The target is the BTB/POZ domain-containing protein KCTD21-like from Ptychodera flava, or possibly one domain of it: MEQKMKTTVGDMVRLDVGGKMYTTSLTTLTRYPDSMLGAMFSGRVPVLTDNNGTYLIDRDGELFRYVLNFLRTSQLCLPEEFIDYGLLICGADFYQLDALKEDVIQTLKYVKAEHKRQLLETTLTK

The starting binder is a 65-residue helical miniprotein: MNRRQAAVARYRAEIGRLPTLTEVWELLQAEVAREAGPGTPPEEVRRLKRESARVFAEELRRQAQ

The site combines hydrophobic target residues in helices (Met36, Ala39, Met40, Phe94) and a loop (Pro46, Val47, Leu48) with polar ones such as Asp34, Arg59, Gln96 and Asp98. The binder meets it with helices 2 and 3. All structures here are predictions, and each outcome is computed from the modelled interface, not measured. Every variant is compared with the reference, the best design so far.

Q: What happens when the binder receives L18I, E26A and Q29F?

A: The combination is computed to be unfavorable. Ala26 gives up the salt bridge to target Arg59, and Phe29 lies against target Gln96 but cannot make glutamine's hydrogen bonds to the backbone of Asp93 and Phe94. The binder shifts, bringing Ile18 onto target Val47 and Leu48 while binder Lys49 loses its salt bridge to target Asp98. The new packing apparently does not repay these losses, and the starting design remains the reference.

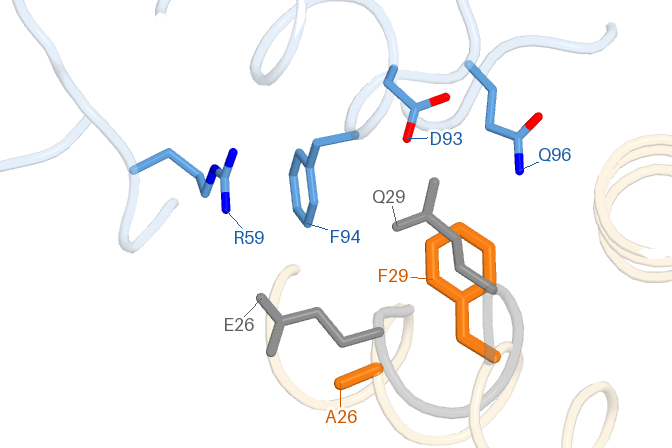
Q29F and E26A near target Arg59, Asp93, Phe94 and Gln96, with old side chains gray, new ones orange and target residues blue. Dashes in these pictures mark polar contacts in a single prediction; only those that persist from model to model count as bonds in the text.

Q: What do E35Q and Q63M do?

A: They are predicted to strengthen binding, and both are carried forward. Binder position 35 has no lasting target contact either way. In helix 3, Gln63 only grazes target Leu48, whereas Met63 packs against it. A flexible, nonpolar side chain suits a leucine neighbor, making Q63M the likelier contributor, though it is not tested alone.

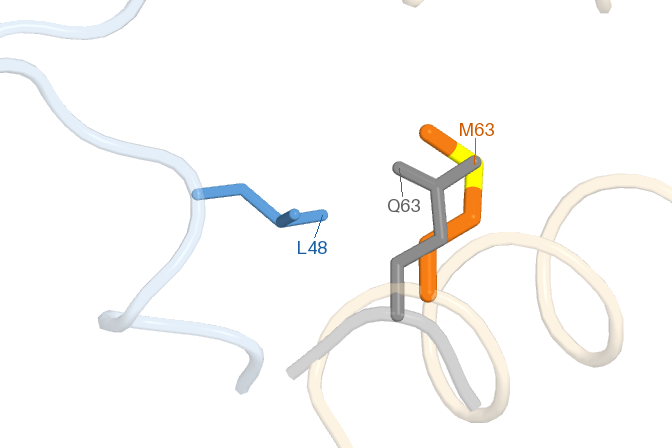
Q63M beside target Leu48.

Q: How about L18Q, L21P and G39D?

A: This is a predicted gain and becomes the reference. The contacts do not explain it: binder loop positions 18 and 39 stay clear of the target, and Pro21 merely brushes target Leu48 where Leu21 packed on both it and Met40. Proline may suit the start of helix 2, but that is conjecture.

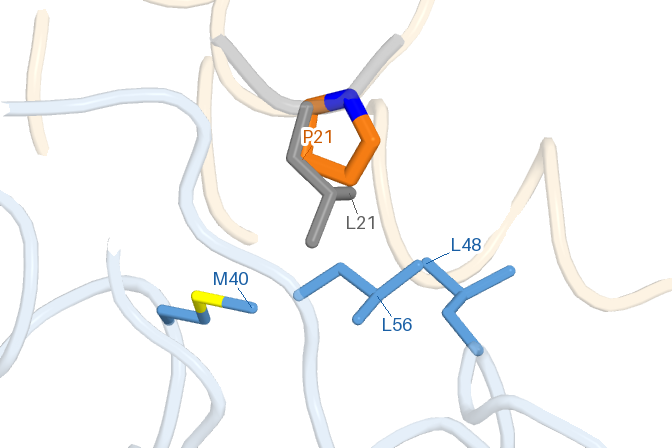
L21P with target Met40, Leu48 and Leu56.

Q: How does the binder fare with P21A, L60K and A64Y?

A: It is expected to be a weaker binder, so the reference stands. Lys60 hydrogen-bonds to the backbone of target Ala39, Met40 and Ser42, but loses leucine's packing on Leu48. Tyr64 makes only glancing contacts where alanine sat against target Pro46 and Leu48, and Ala21 hardly reaches Met40. Binder Thr22 also loses its hydrogen bond to the target Asp58 backbone. Close nonpolar fit may matter more here than added hydrogen bonds.

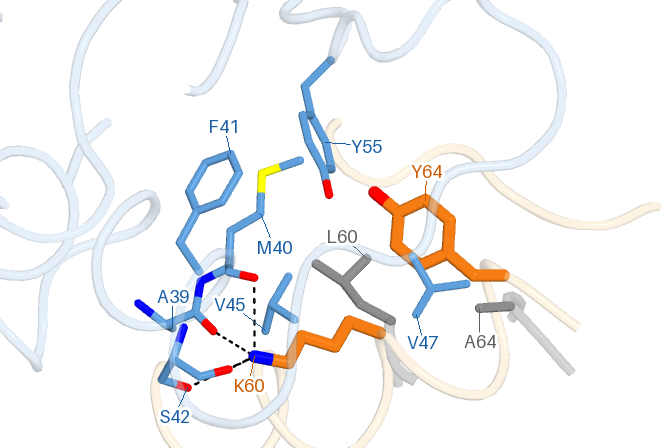
L60K and A64Y near target Ala39, Met40, Ser42, Val45 and Val47.

Q: What follows from R3K, R4M and L27A?

A: The modelled interface improves, and all three join the reference. None of these positions, in binder helices 1 and 2, holds a contact with the target before or after. Elsewhere, binder Lys49 now packs on target Asp98, and binder Ser52 hydrogen-bonds to target Gln96. Any effect is presumably indirect, perhaps through how the helices settle.

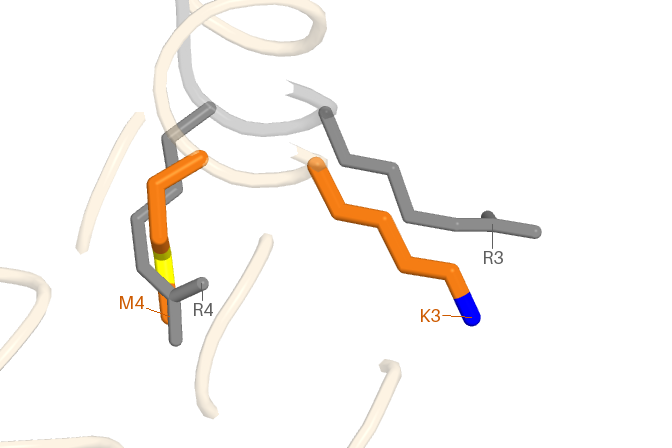
R3K and R4M, with no target residue close enough to be drawn.

Q: What is the effect of F56V with R61K?

A: The pair is predicted to weaken binding and is not kept. In helix 3, Phe56 spans target Met36, Ala39 and Met40, while the shorter valine misses Met36. Binder position 61 only skims the target with either side chain. Binder Thr22, Met63 and Ala64 also lose some packing, suggesting that the aromatic ring helps seat the wider interface.

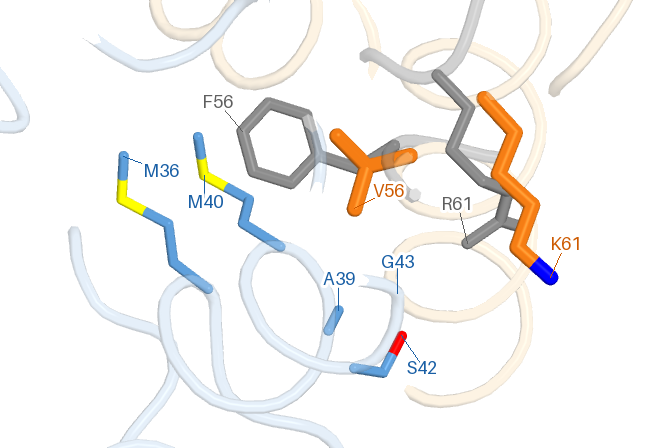
F56V and R61K near target Met36, Ala39, Met40 and Ser42.

Q: What comes of W25T and A53T?

A: The result is a large predicted loss, leaving the reference unchanged. In helix 2, Trp25 packs on target Met36, Phe94 and Gln96 and hydrogen-bonds to the Phe94 backbone. Threonine retains neither that bond nor the Gln96 contact. Thr53 adds hydrogen bonds to target Gln96 and the Asp34 backbone, but binder Met63 and Ala64 come off target Leu48. The added bonds seem a poor substitute for the lost packing.

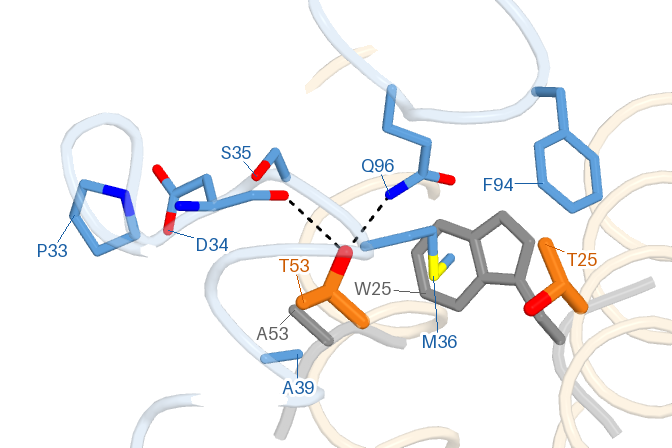
W25T and A53T among target Asp34, Met36, Phe94 and Gln96.

Q: And with W25R, R50H and M63W?

A: The modelled interface deteriorates sharply, and the variant is dropped. No reliable pose emerges, so its contacts are unknown. The changes replace the binder's indole against target Phe94, its arginine against Asp34 and its methionine against Leu48. A charged arginine seems ill suited to the tryptophan's largely nonpolar surroundings, but any of the three could contribute.

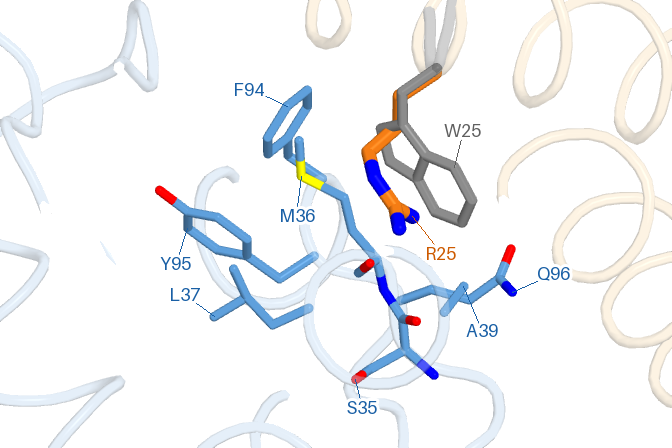
W25R laid onto the reference pose, near target Met36, Phe94 and Gln96.

Q: Where do A53E and M63Y lead?

A: They are computed to be strongly unfavorable and are not retained. Ala53 sits against target Asp34, where a glutamate would bring like charges together. The binder moves, and Glu53 instead forms a salt bridge with target Arg44, while Tyr63 has no stable contact. Binder Lys49 loses its backbone hydrogen bond to target Gln96, and binder Arg50 leaves Asp34. Charge repulsion may drive the move.

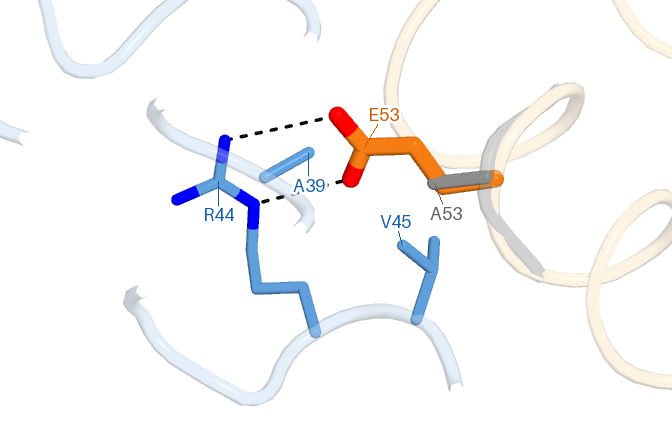
A53E near target Ala39, Arg44 and Val45, with the old binder laid onto the new pose.

Q: What about A57P and L60V?

A: A much weaker binder is expected, with no dependable pose, and the reference holds. Binder Ala57 only lightly touches target Ala39 and Ser42, but it lies within helix 3, where proline would break backbone hydrogen bonding. Valine is also shorter than Leu60, which reaches target Met40 and Leu48. Either could unseat the helix.

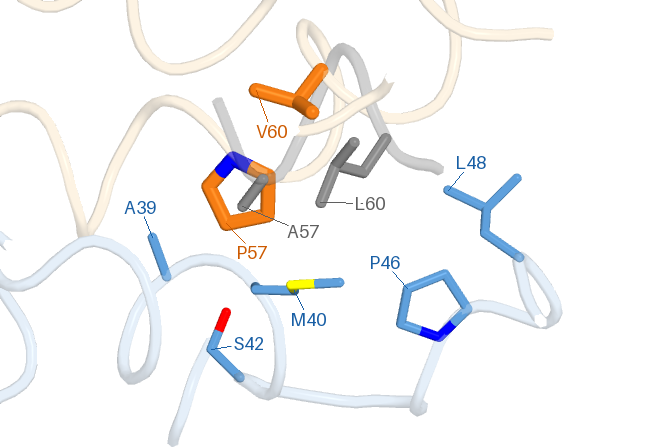
L60V and A57P laid onto the reference pose, near target Ala39, Met40, Ser42 and Leu48.

Q: How do W25L, R61Y and M63I compare with the reference?

A: They are predicted to weaken binding greatly and are discarded. The model cannot place the binder with confidence. Leucine is hydrophobic but lacks tryptophan's broad ring and its hydrogen-bond donor for target Phe94. Branched isoleucine may fit target Leu48 less well than methionine, while binder Arg61 had little contact to lose. These effects cannot be separated.

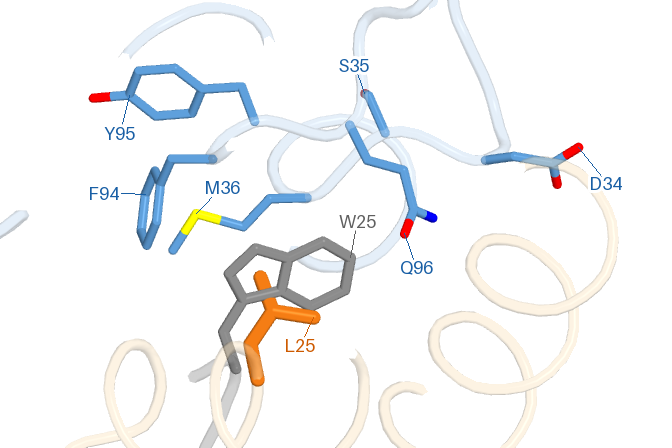
W25L laid onto the reference pose, near target Met36, Phe94 and Gln96.

Q: What happens with W25Y and R50Y?

A: Here the predicted loss is large, the pose is uncertain, and neither change is kept. Tyrosine is aromatic, but its hydrogen-bond donor sits differently from tryptophan's and may miss the target Phe94 backbone. R50Y also removes a positive charge beside target Asp34, so the loss cannot be assigned to binder position 25 alone.

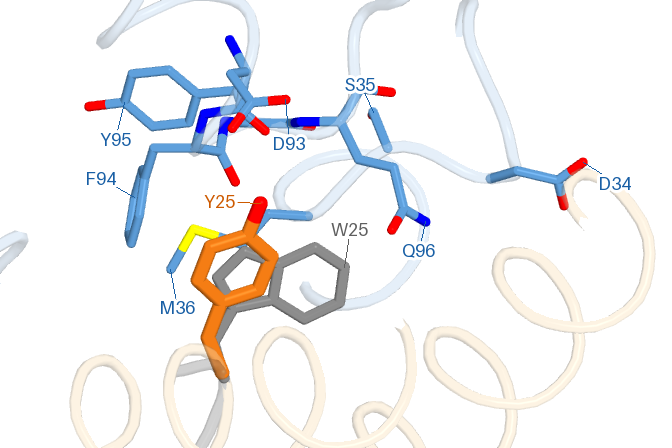
W25Y laid onto the reference pose, near target Met36, Phe94 and Gln96.

Q: What do P21W, R50G and L60N bring?

A: The modelled interface deteriorates, so the reference stays. Trp21 packs broadly on target Met36, Met40, Ile57 and Phe94. However, Gly50 scarcely touches target Asp34, polar Asn60 scarcely touches Met40, and binder Met63 and Ala64 leave Leu48. The loosening of helix 3 probably outweighs whatever the new ring offers.

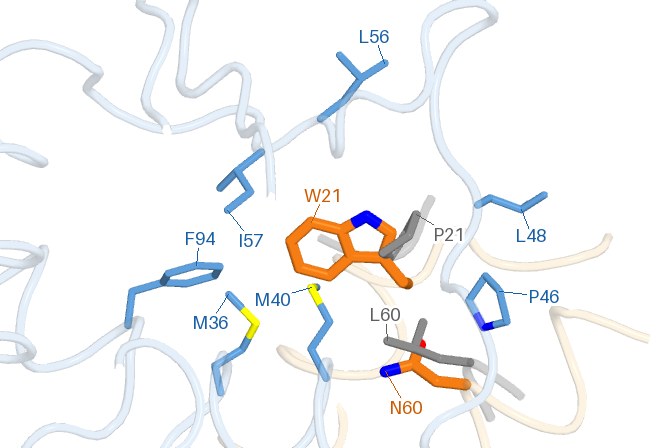
P21W and L60N among target Met36, Met40, Leu48, Ile57 and Phe94.

Q: How do S52G, A53G and F56M turn out?

A: This variant is computed to be markedly unfavorable and is set aside. Gly52 loses serine's hydrogen bond to target Gln96, Gly53 no longer rests on Asp34, and Met56 keeps only Ala39 of phenylalanine's three partners. Binder Lys49 also loses its backbone bond to Gln96. Adjacent glycines may additionally destabilize helix 3.

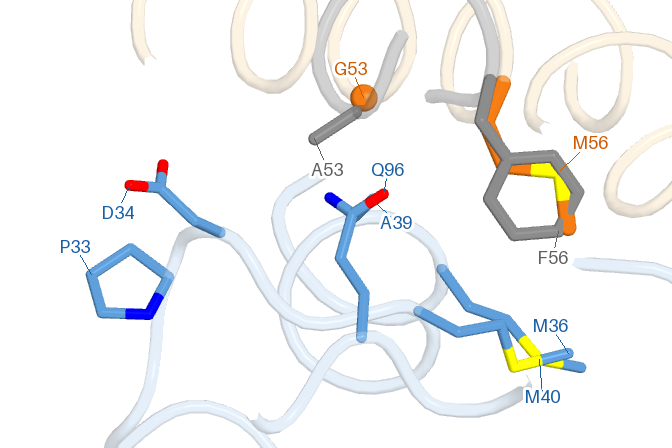
F56M and A53G near target Asp34, Met36, Ala39 and Met40.

Q: What is the outcome of K49Y and A64P?

A: Binding is predicted to be far weaker, with no trustworthy pose, and the reference is unchanged. Binder Lys49 lies along target Gln96 and forms a salt bridge with Asp98, which neutral tyrosine cannot do. Proline may distort the end of helix 3, where Ala64 meets target Pro46 and Leu48.

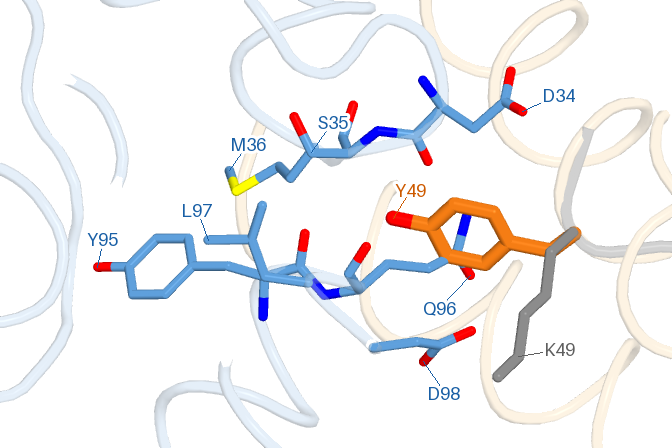
K49Y laid onto the reference pose, near target Gln96 and Asp98.

Q: What do K49E, A53V and A64S do?

A: They produce a steep predicted loss and are not adopted. No convincing pose is found. In the reference arrangement, Glu49 would face the like charge of target Asp98, Val53 could crowd Asp34, and Ser64 would put a hydroxyl against nonpolar Pro46 and Leu48. Each is a plausible cause.

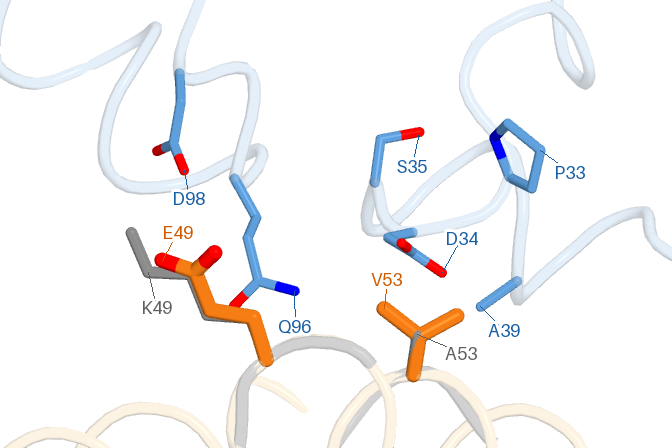
A53V and K49E laid onto the reference pose, near target Asp34, Gln96 and Asp98.

The best design overall carries R3K, R4M, L18Q, L21P, L27A, E35Q, G39D and Q63M. It has a confidently modelled interface and is expected to be a much stronger binder than the start: MNKMQAAVARYRAEIGRQPTPTEVWEALQAEVARQAGPDTPPEEVRRLKRESARVFAEELRRMAQ

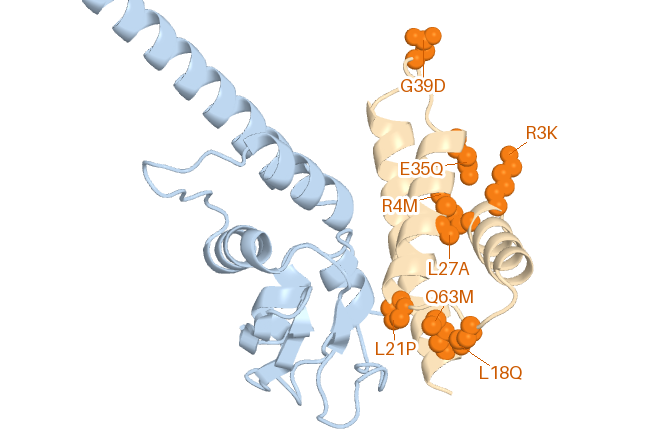
The final complex, with the target pale blue, the binder pale orange and side chains that differ from the start as orange spheres.

What, then, does this target want? Since changes always come in groups, each preference is an inference. The predictions favor tryptophan at binder position 25, packing on target Met36, Phe94 and Gln96 and donating a hydrogen bond to the Phe94 backbone, with binder Thr22 nearby against target Asp58 and Phe94. Along helix 3, they favor positive side chains near the target's aspartates, Lys49 at Asp98 and Arg50 at Asp34, followed by Ser52 to bond with target Gln96 and a small Ala53. The binder's Phe56, Leu60, Met63 and Ala64 then provide nonpolar cover from target Met36 and Met40 to Pro46 and Leu48.

The predictions argue against replacing binder Trp25 or Phe56, placing acids at 49 or 53, putting polar residues at 60 or aromatic ones at 63, and introducing proline or glycine into helix 3. They favor keeping this close fit over trading it for extra hydrogen bonds or salt bridges.